# Nanobody substitutions at the loops of a BIG2 domain-containing protein

The surface covered by the nanobody consisted mainly of loops, where acidic side chains, exposed backbone and small hydrophobic patches lay close together. It belonged to a BIG2 domain-containing protein from a Marinimicrobia bacterium. All structures and effects on binding were computed, not measured, and may be mistaken.

Target sequence: MKYLKIYLYLPFLLSSLFLSCEDKNASYIQVPSSIVITPVNSILKPNESIQLYSLVIDKNNSKIDEPEVVWSSTNELVASVNQKGLVTTKSKGSVTIIATVGTIQGMAEIVVSTTRRRVLSEMFTSST

Starting nanobody: QVQLVESGGGLVQAGDSLRLACAASGITFSSYAMGWFRQAPGKEREYIARIFAITGKTYYADSVKGRYTISRDNAKNTAYLQMNSLKPEDTANYYCAASDRYVGLRTEEEYDYWGQGTQVTVSS

Computed backbone of the complex, before any changes:
Amino acid sequence: MKYLKIYLYLPFLLSSLFLSCEDKNASYIQVPSSIVITPVNSILKPNESIQLYSLVIDKNNSKIDEPEVVWSSTNELVASVNQKGLVTTKSKGSVTIIATVGTIQGMAEIVVSTTRRRVLSEMFTSST
Amino acid sequence: QVQLVESGGGLVQAGDSLRLACAASGITFSSYAMGWFRQAPGKEREYIARIFAITGKTYYADSVKGRYTISRDNAKNTAYLQMNSLKPEDTANYYCAASDRYVGLRTEEEYDYWGQGTQVTVSS
Repeated sequence: MKYLKIYLYLPFLLSSLFLSCEDKNASYIQVPSSIVITPVNSILKPNESIQLYSLVIDKNNSKIDEPEVVWSSTNELVASVNQKGLVTTKSKGSVTIIATVGTIQGMAEIVVSTTRRRVLSEMFTSST
Repeated sequence: QVQLVESGGGLVQAGDSLRLACAASGITFSSYAMGWFRQAPGKEREYIARIFAITGKTYYADSVKGRYTISRDNAKNTAYLQMNSLKPEDTANYYCAASDRYVGLRTEEEYDYWGQGTQVTVSS
């Protein structure tokens, strides 16, 4: 009974296929694990802006699209951040910008300086 | 004893507007993201829209984007779905749902609490 032996093994293989399909469906639910902010370090003058980007990664090292990211600044007097991650600098100092998803956080550092080294080649090319 | 109760469904004509409400009890409403789903006869339940708890940020399925607006009133423990330019294909049973998640919320399994639904019928 060659066909019967195939059927006996086939239920085992079908059981494995059903578990695989259900695992596929179960893995659709993402659990946040980490947040990466880019750029992670920036130096700006007062009254400048920089757009920060967050990458939220789940426990399977996959990107999470459209997370609820709450942006905050540790010192609003130095720099503020809006809900889209746009930083606006105000006064000299250092500040940490935090992106939060539930209990998971990522951090970026902003240094606001009234002096920085001039890039001579950039000055010649941009000052037409 | 969590309850979500939808209201505002009914029979309307194509091109009409309708506002659904979802009254919540038994949860700290301001801590819950809210979503709307719909189920047409013989079809799977379809994600429509969601609104996050902390930021109030909203997202929409492509099928309703530009026509539907989700909103919330934390003082009234109520979520809303404003539906404009209604079409016969919008005919469905509409469900609200609640979740304490901060990510995803495009699938039924991501929501913990569900309403019983309110029927919307759009005649041509």

Nanobody residues are numbered sequentially along the chain. CDR2 met the target's Glu66, Glu68 and Val70, while CDR3 shared those glutamates and reached toward Gln30, Pro32 and Ile64. Each mutant was made from, and compared with, the working design, the best so far.

## F52W and Y59L

This CDR2 mutant ranked higher and became the working design. Phe52 had rested against the target's Glu68, and the larger Trp52 also covered Pro67, plausibly a good partner for an aromatic face. Leu59 gave up the tyrosine's packing on target Glu66, and the salt bridges from nanobody Arg50 and Arg106 to that glutamate disappeared, as did Val103's contact with Pro67. The contacts therefore explained the gain only partly.

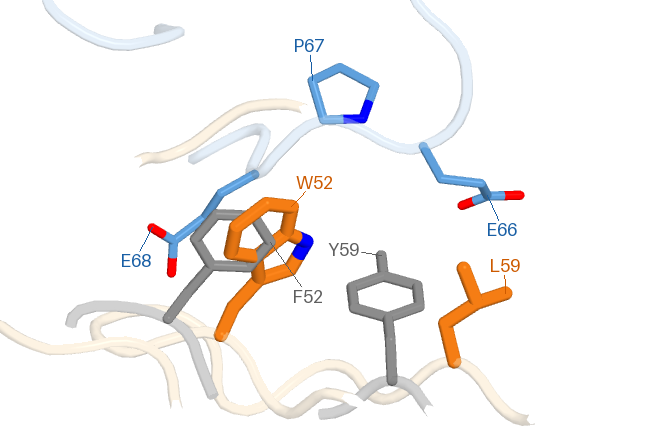
F52W and Y59L beside target Glu66, Pro67 and Glu68, with old side chains gray, new ones orange and target residues blue. The close-ups each come from a single predicted structure, whose polar contacts are dashed; some don't hold up in repeat predictions, and the text doesn't count them.

## Y102P and G104N

These CDR3 substitutions ranked far higher, and both were carried forward. Pro102 lost the tyrosine's contact with target Pro32 but kept the backbone hydrogen bond to Glu68 and the packing on Val101 and Gly102. Where glycine had made no lasting contact, Asn104 hydrogen-bonded to target Gln30 and paired backbones with Glu66.

The nanobody's Arg106 salt bridge and Val103 contact with Pro67 returned, and its Lys57 bonded to the backbone of target Gln83, although Ala53 lost a backbone bond to Glu68. Adding proline and removing glycine may both have stiffened the loop, but their contributions were not separated.

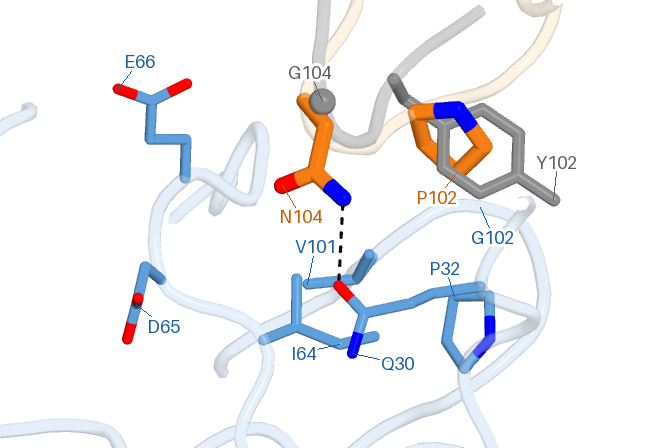
Y102P and G104N among target Gln30, Pro32, Glu66, Val101 and Gly102.

## A53S and R106G

The mutant ranked far lower, with no reliable placement on the target. Ala53 in CDR2 had only grazed target Glu68, whereas Arg106 in CDR3 had packed against Glu66 and paired with its charge. Glycine could do neither, making it the likelier cause.

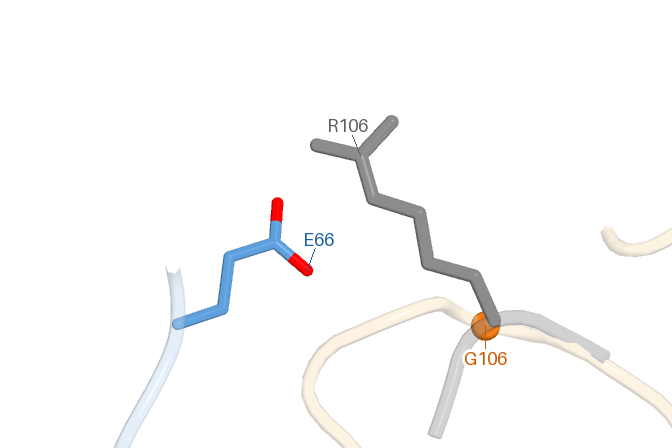
R106G near target Glu66, overlaid on the working design's pose.

## G56S and L59I

The ranking was essentially unchanged, and the working design stayed. Before and after, these CDR2 positions merely brushed the target, 56 at Glu68 and 59 at Glu66. Such peripheral sites apparently tolerated modest changes.

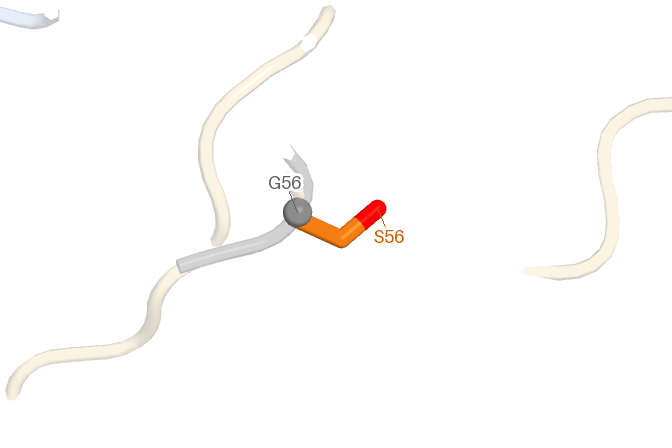
G56S, with no target residue near enough to be drawn.

## R101L and R106S

Replacing these CDR3 arginines gave a far lower rank. Leu101, like its predecessor, hardly met target Ile29. Ser106, short and uncharged, lost the packing and salt bridge with target Glu66, and the bond from nanobody Lys57 to Gln83 also went. The result again suggested that position 106 needed reach and positive charge.

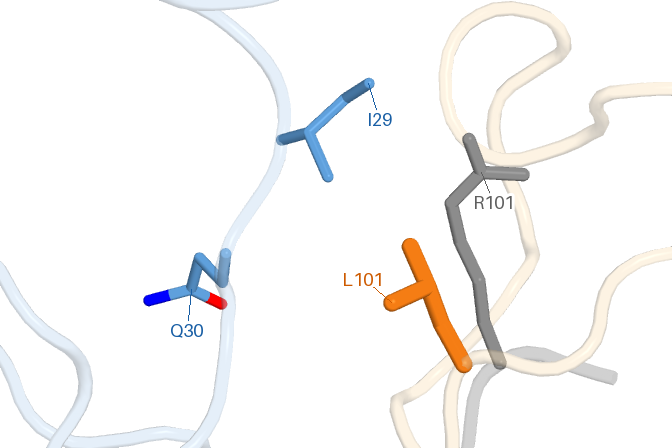
R101L beside target Ile29 and Gln30.

## W52L and G56S

This CDR2 pair ranked far lower. Leu52 still touched target Glu68 but no longer covered Pro67. Nanobody Leu59 gained packing on Glu66 while Arg106 lost it, and Lys57 released Gln83. Since G56S had been tolerated alongside L59I, removing the broad tryptophan ring was the more probable cause.

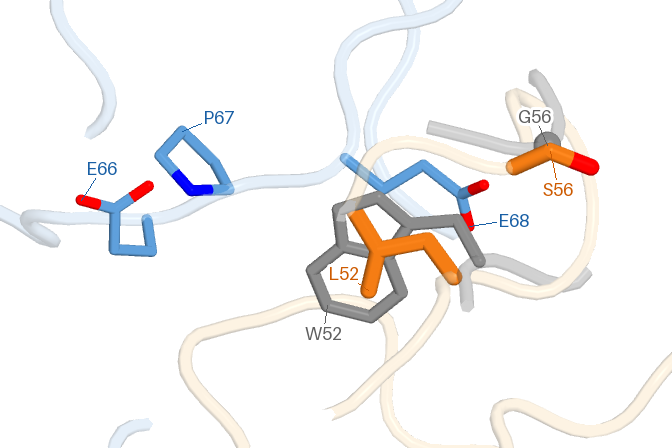
W52L and G56S, with target Glu66, Pro67 and Glu68.

## I54W and N104K

The mutant ranked far below the working design, and its binding mode could not be predicted with confidence. Ile54 in CDR2 had packed on target Glu68 and Val70, while Asn104 in CDR3 had bonded to Gln30 and the Glu66 backbone. Either larger replacement might have disturbed the fit.

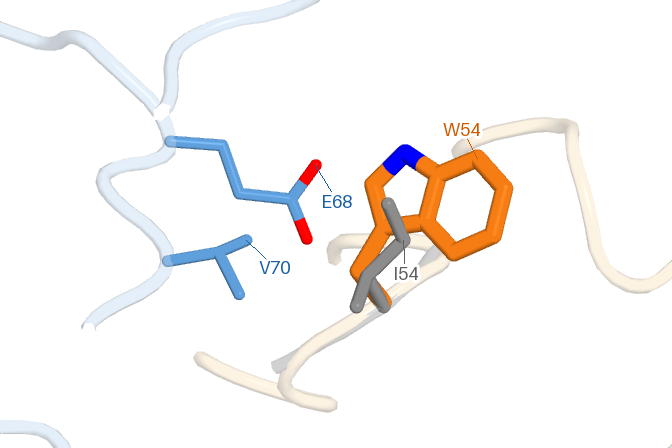
I54W near target Glu68 and Val70, overlaid on the working design's pose.

## A53I and I54F

Enlarging these CDR2 neighbors produced a far lower rank and no dependable model of the complex. Ala53 had lain at the margin of target Glu68, and Ile54 had bonded to that residue through its backbone. Added bulk may have crowded this close approach.

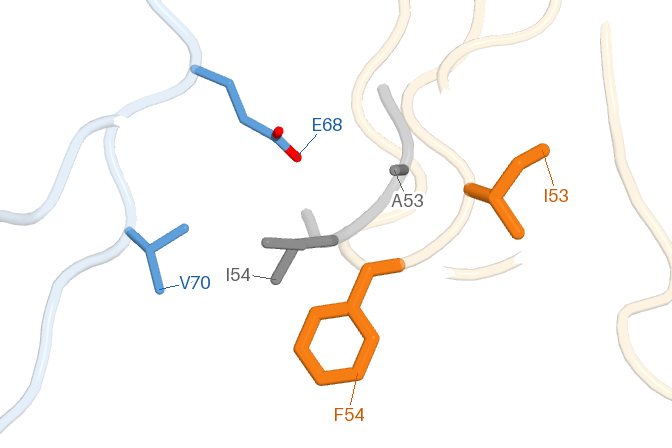
A53I and I54F near target Glu68 and Val70, overlaid on the working design's pose.

## I54F and T55S

This mutant ranked lower. Both CDR2 positions kept their hydrogen bonds and packing with target Glu68, and nanobody Ala53 regained its backbone bond there. Phe54, however, lost the contact with target Val70, suggesting that a flat ring suited this spot less well than branched isoleucine. An effect of Ser55 could not be excluded.

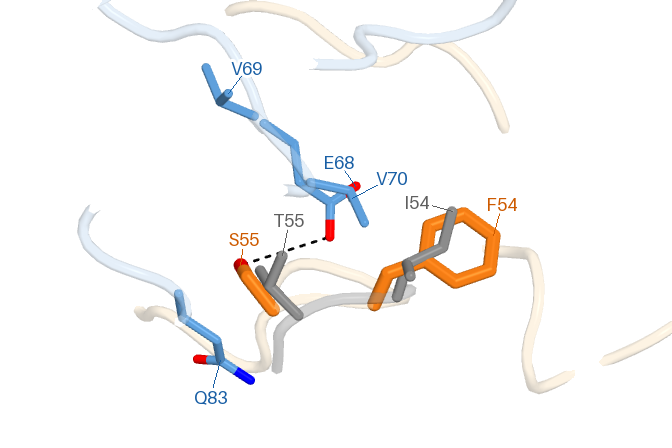
I54F and T55S beside target Glu68, Val69, Val70 and Gln83.

## P102L and N104K

A far lower rank followed these CDR3 substitutions, and no convincing pose emerged. Pro102 and Asn104 had paired backbones with target Glu68 and Glu66, respectively. Leucine removed the proline's constraint and lysine replaced the short amide, so either could have unsettled that pairing.

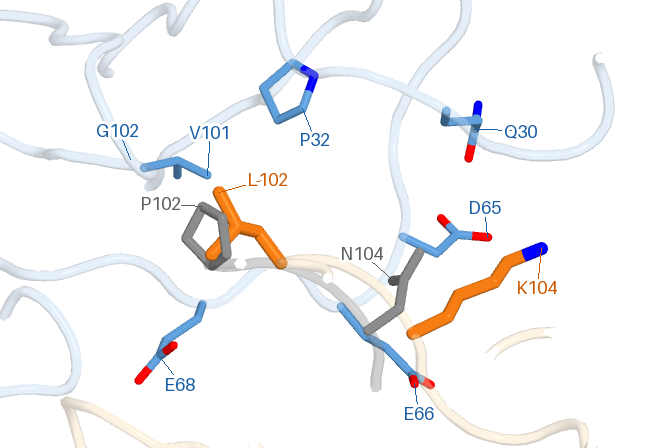
P102L and N104K with target Gln30, Glu66, Glu68, Val101 and Gly102.

## G56P and E109W

Together these ranked lower. In CDR3, Glu109 had scarcely reached target Ile29, whereas Trp109 packed on Asn25 and Tyr28. In CDR2, Pro56 made no persistent contact, and nearby Ile54 lost its packing on target Glu68. Proline may have distorted that loop, outweighing any benefit from the tryptophan.

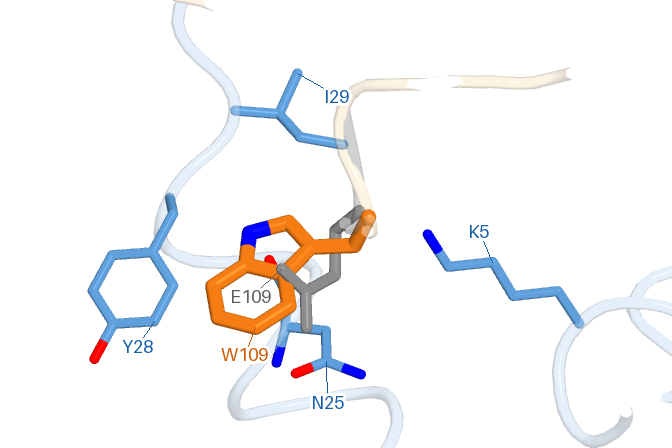
E109W near target Asn25, Tyr28 and Ile29, with the earlier nanobody overlaid on the new pose.

## I54L and N104H

The mutant ranked far lower. Leu54 in CDR2 retained isoleucine's contacts with target Glu68 and Val70. His104 in CDR3 kept the bonds to target Gln30 and Glu66 and added packing on Gln30. Only nanobody Arg106's packing on Glu66 was lost, so the contacts did not explain a drop this large.

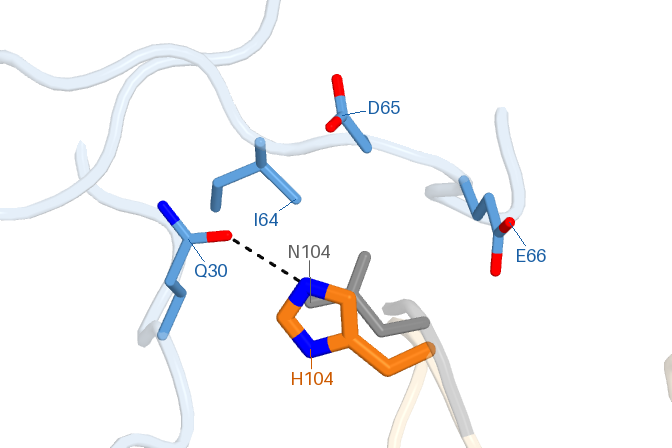
N104H among target Gln30, Ile64, Asp65 and Glu66.

## W52S and E109R

This combination also ranked far lower. Ser52 in CDR2 lost target Pro67, and nanobody Thr55 lost its packing and side-chain bond with Glu68. Arg109 in CDR3 gained a bond to the backbone of target Ser27 and packing on Ile29. Nanobody Lys57 traded Gln83 for a salt bridge with Glu66, and Ala53 and Leu59 picked up contacts. These gains apparently could not replace what the tryptophan had supported.

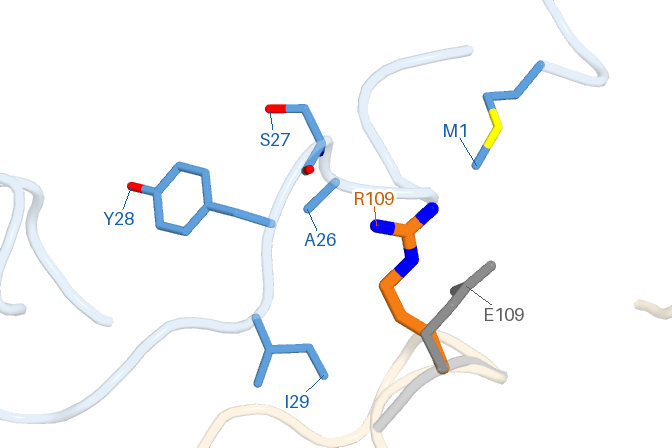
E109R near target Ser27, Tyr28 and Ile29, with the earlier nanobody overlaid on the new pose.

## V103A and R106I

The CDR3 mutant ranked far lower, and its position on the target was uncertain. Val103 had nestled among target Pro32, Ile64 and Pro67, a hydrophobic patch that alanine would fill less completely. Isoleucine could not reproduce Arg106's salt bridge to target Glu66. Both losses may have mattered.

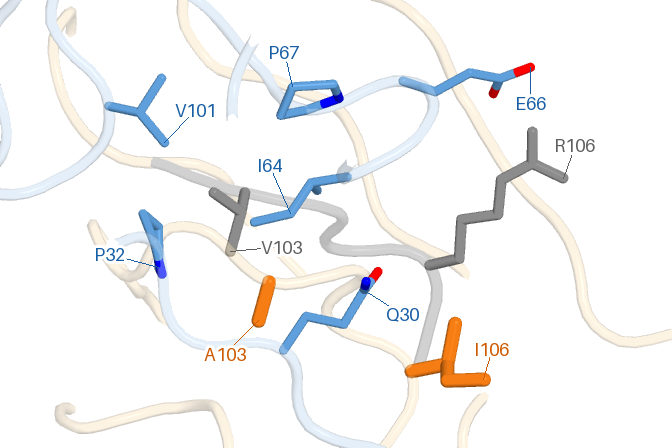
V103A and R106I with target Pro32, Ile64, Glu66 and Pro67.

## T55R and L59Y

These CDR2 substitutions ranked far lower. Arg55 reached the backbones of target Val69 and Gln83 but lacked threonine's side-chain bond to Glu68. Nanobody Lys57 lost Gln83 and Trp52 lost Pro67, perhaps because the long arginine displaced its neighbors. Tyr59, like leucine, only skimmed target Glu66.

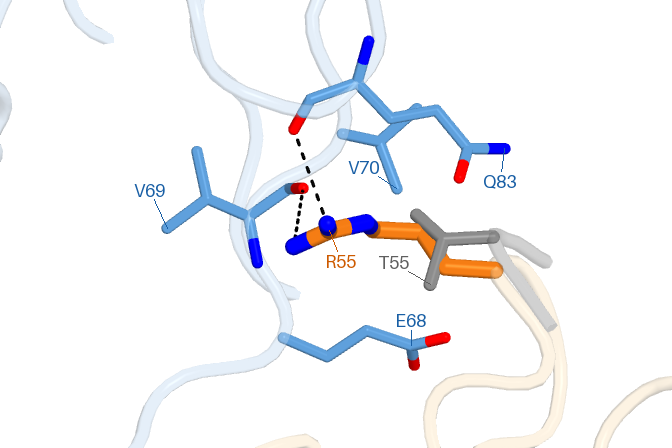
T55R beside target Glu68, Val69, Val70 and Gln83.

## R50Y and E109K

The pair ranked far lower. Arg50 in CDR2 and Glu109 in CDR3 had made only marginal contact, whereas Tyr50 hydrogen-bonded to target Glu66 and Lys109 to the Asn25 backbone. Nanobody Lys57 again lost Gln83. Removing a positive charge near Glu66 may have hurt, but the contacts offered no clear explanation.

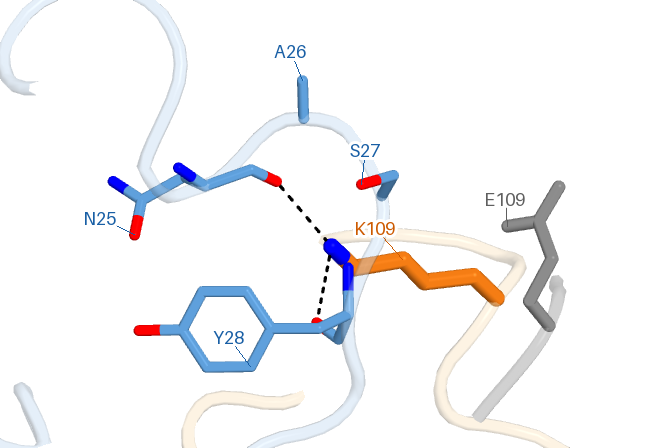
E109K beside target Asn25, Ala26, Ser27 and Tyr28.

## The resulting design

The best design carried F52W, Y59L, Y102P and G104N. It ranked far higher than the starting nanobody, and its interface was predicted with confidence.

Final nanobody: QVQLVESGGGLVQAGDSLRLACAASGITFSSYAMGWFRQAPGKEREYIARIWAITGKTLYADSVKGRYTISRDNAKNTAYLQMNSLKPEDTANYYCAASDRPVNLRTEEEYDYWGQGTQVTVSS

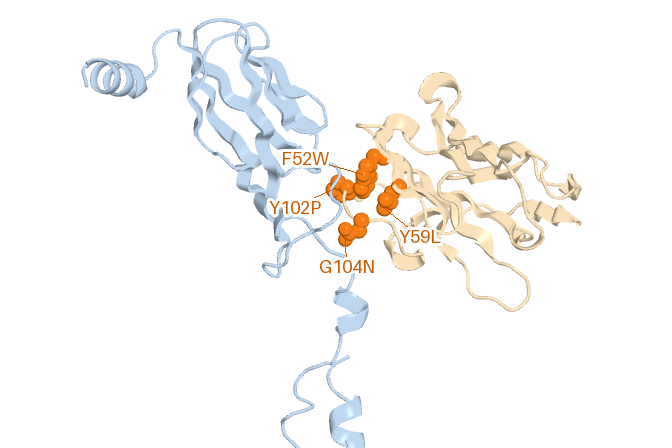
The final complex, with the target pale blue, the nanobody pale orange and substituted side chains as orange spheres.

## What the predictions favored

The predictions favored a nanobody that held the target's Glu66–Pro67–Glu68 stretch with both loops. In CDR2, this meant a broad aromatic Trp52 over Pro67 and Glu68, a branched Ile54 against Val70, a short hydroxyl-bearing Thr55 at Glu68, and Lys57 reaching the Gln83 backbone. In CDR3, it meant a rigid Pro102 and a compact, polar Asn104 paired with the target backbone, a hydrophobic Val103 among Pro32, Ile64 and Pro67, and a positively charged Arg106 at Glu66.

Because substitutions came in pairs, these preferences remained inferences. The predictions argued against shrinking nanobody position 52, replacing Ile54, enlarging 55 or 104, and removing the charge at 106. Modest changes at 56 and 59 were tolerated, but new peripheral contacts from 109 never came with a higher rank.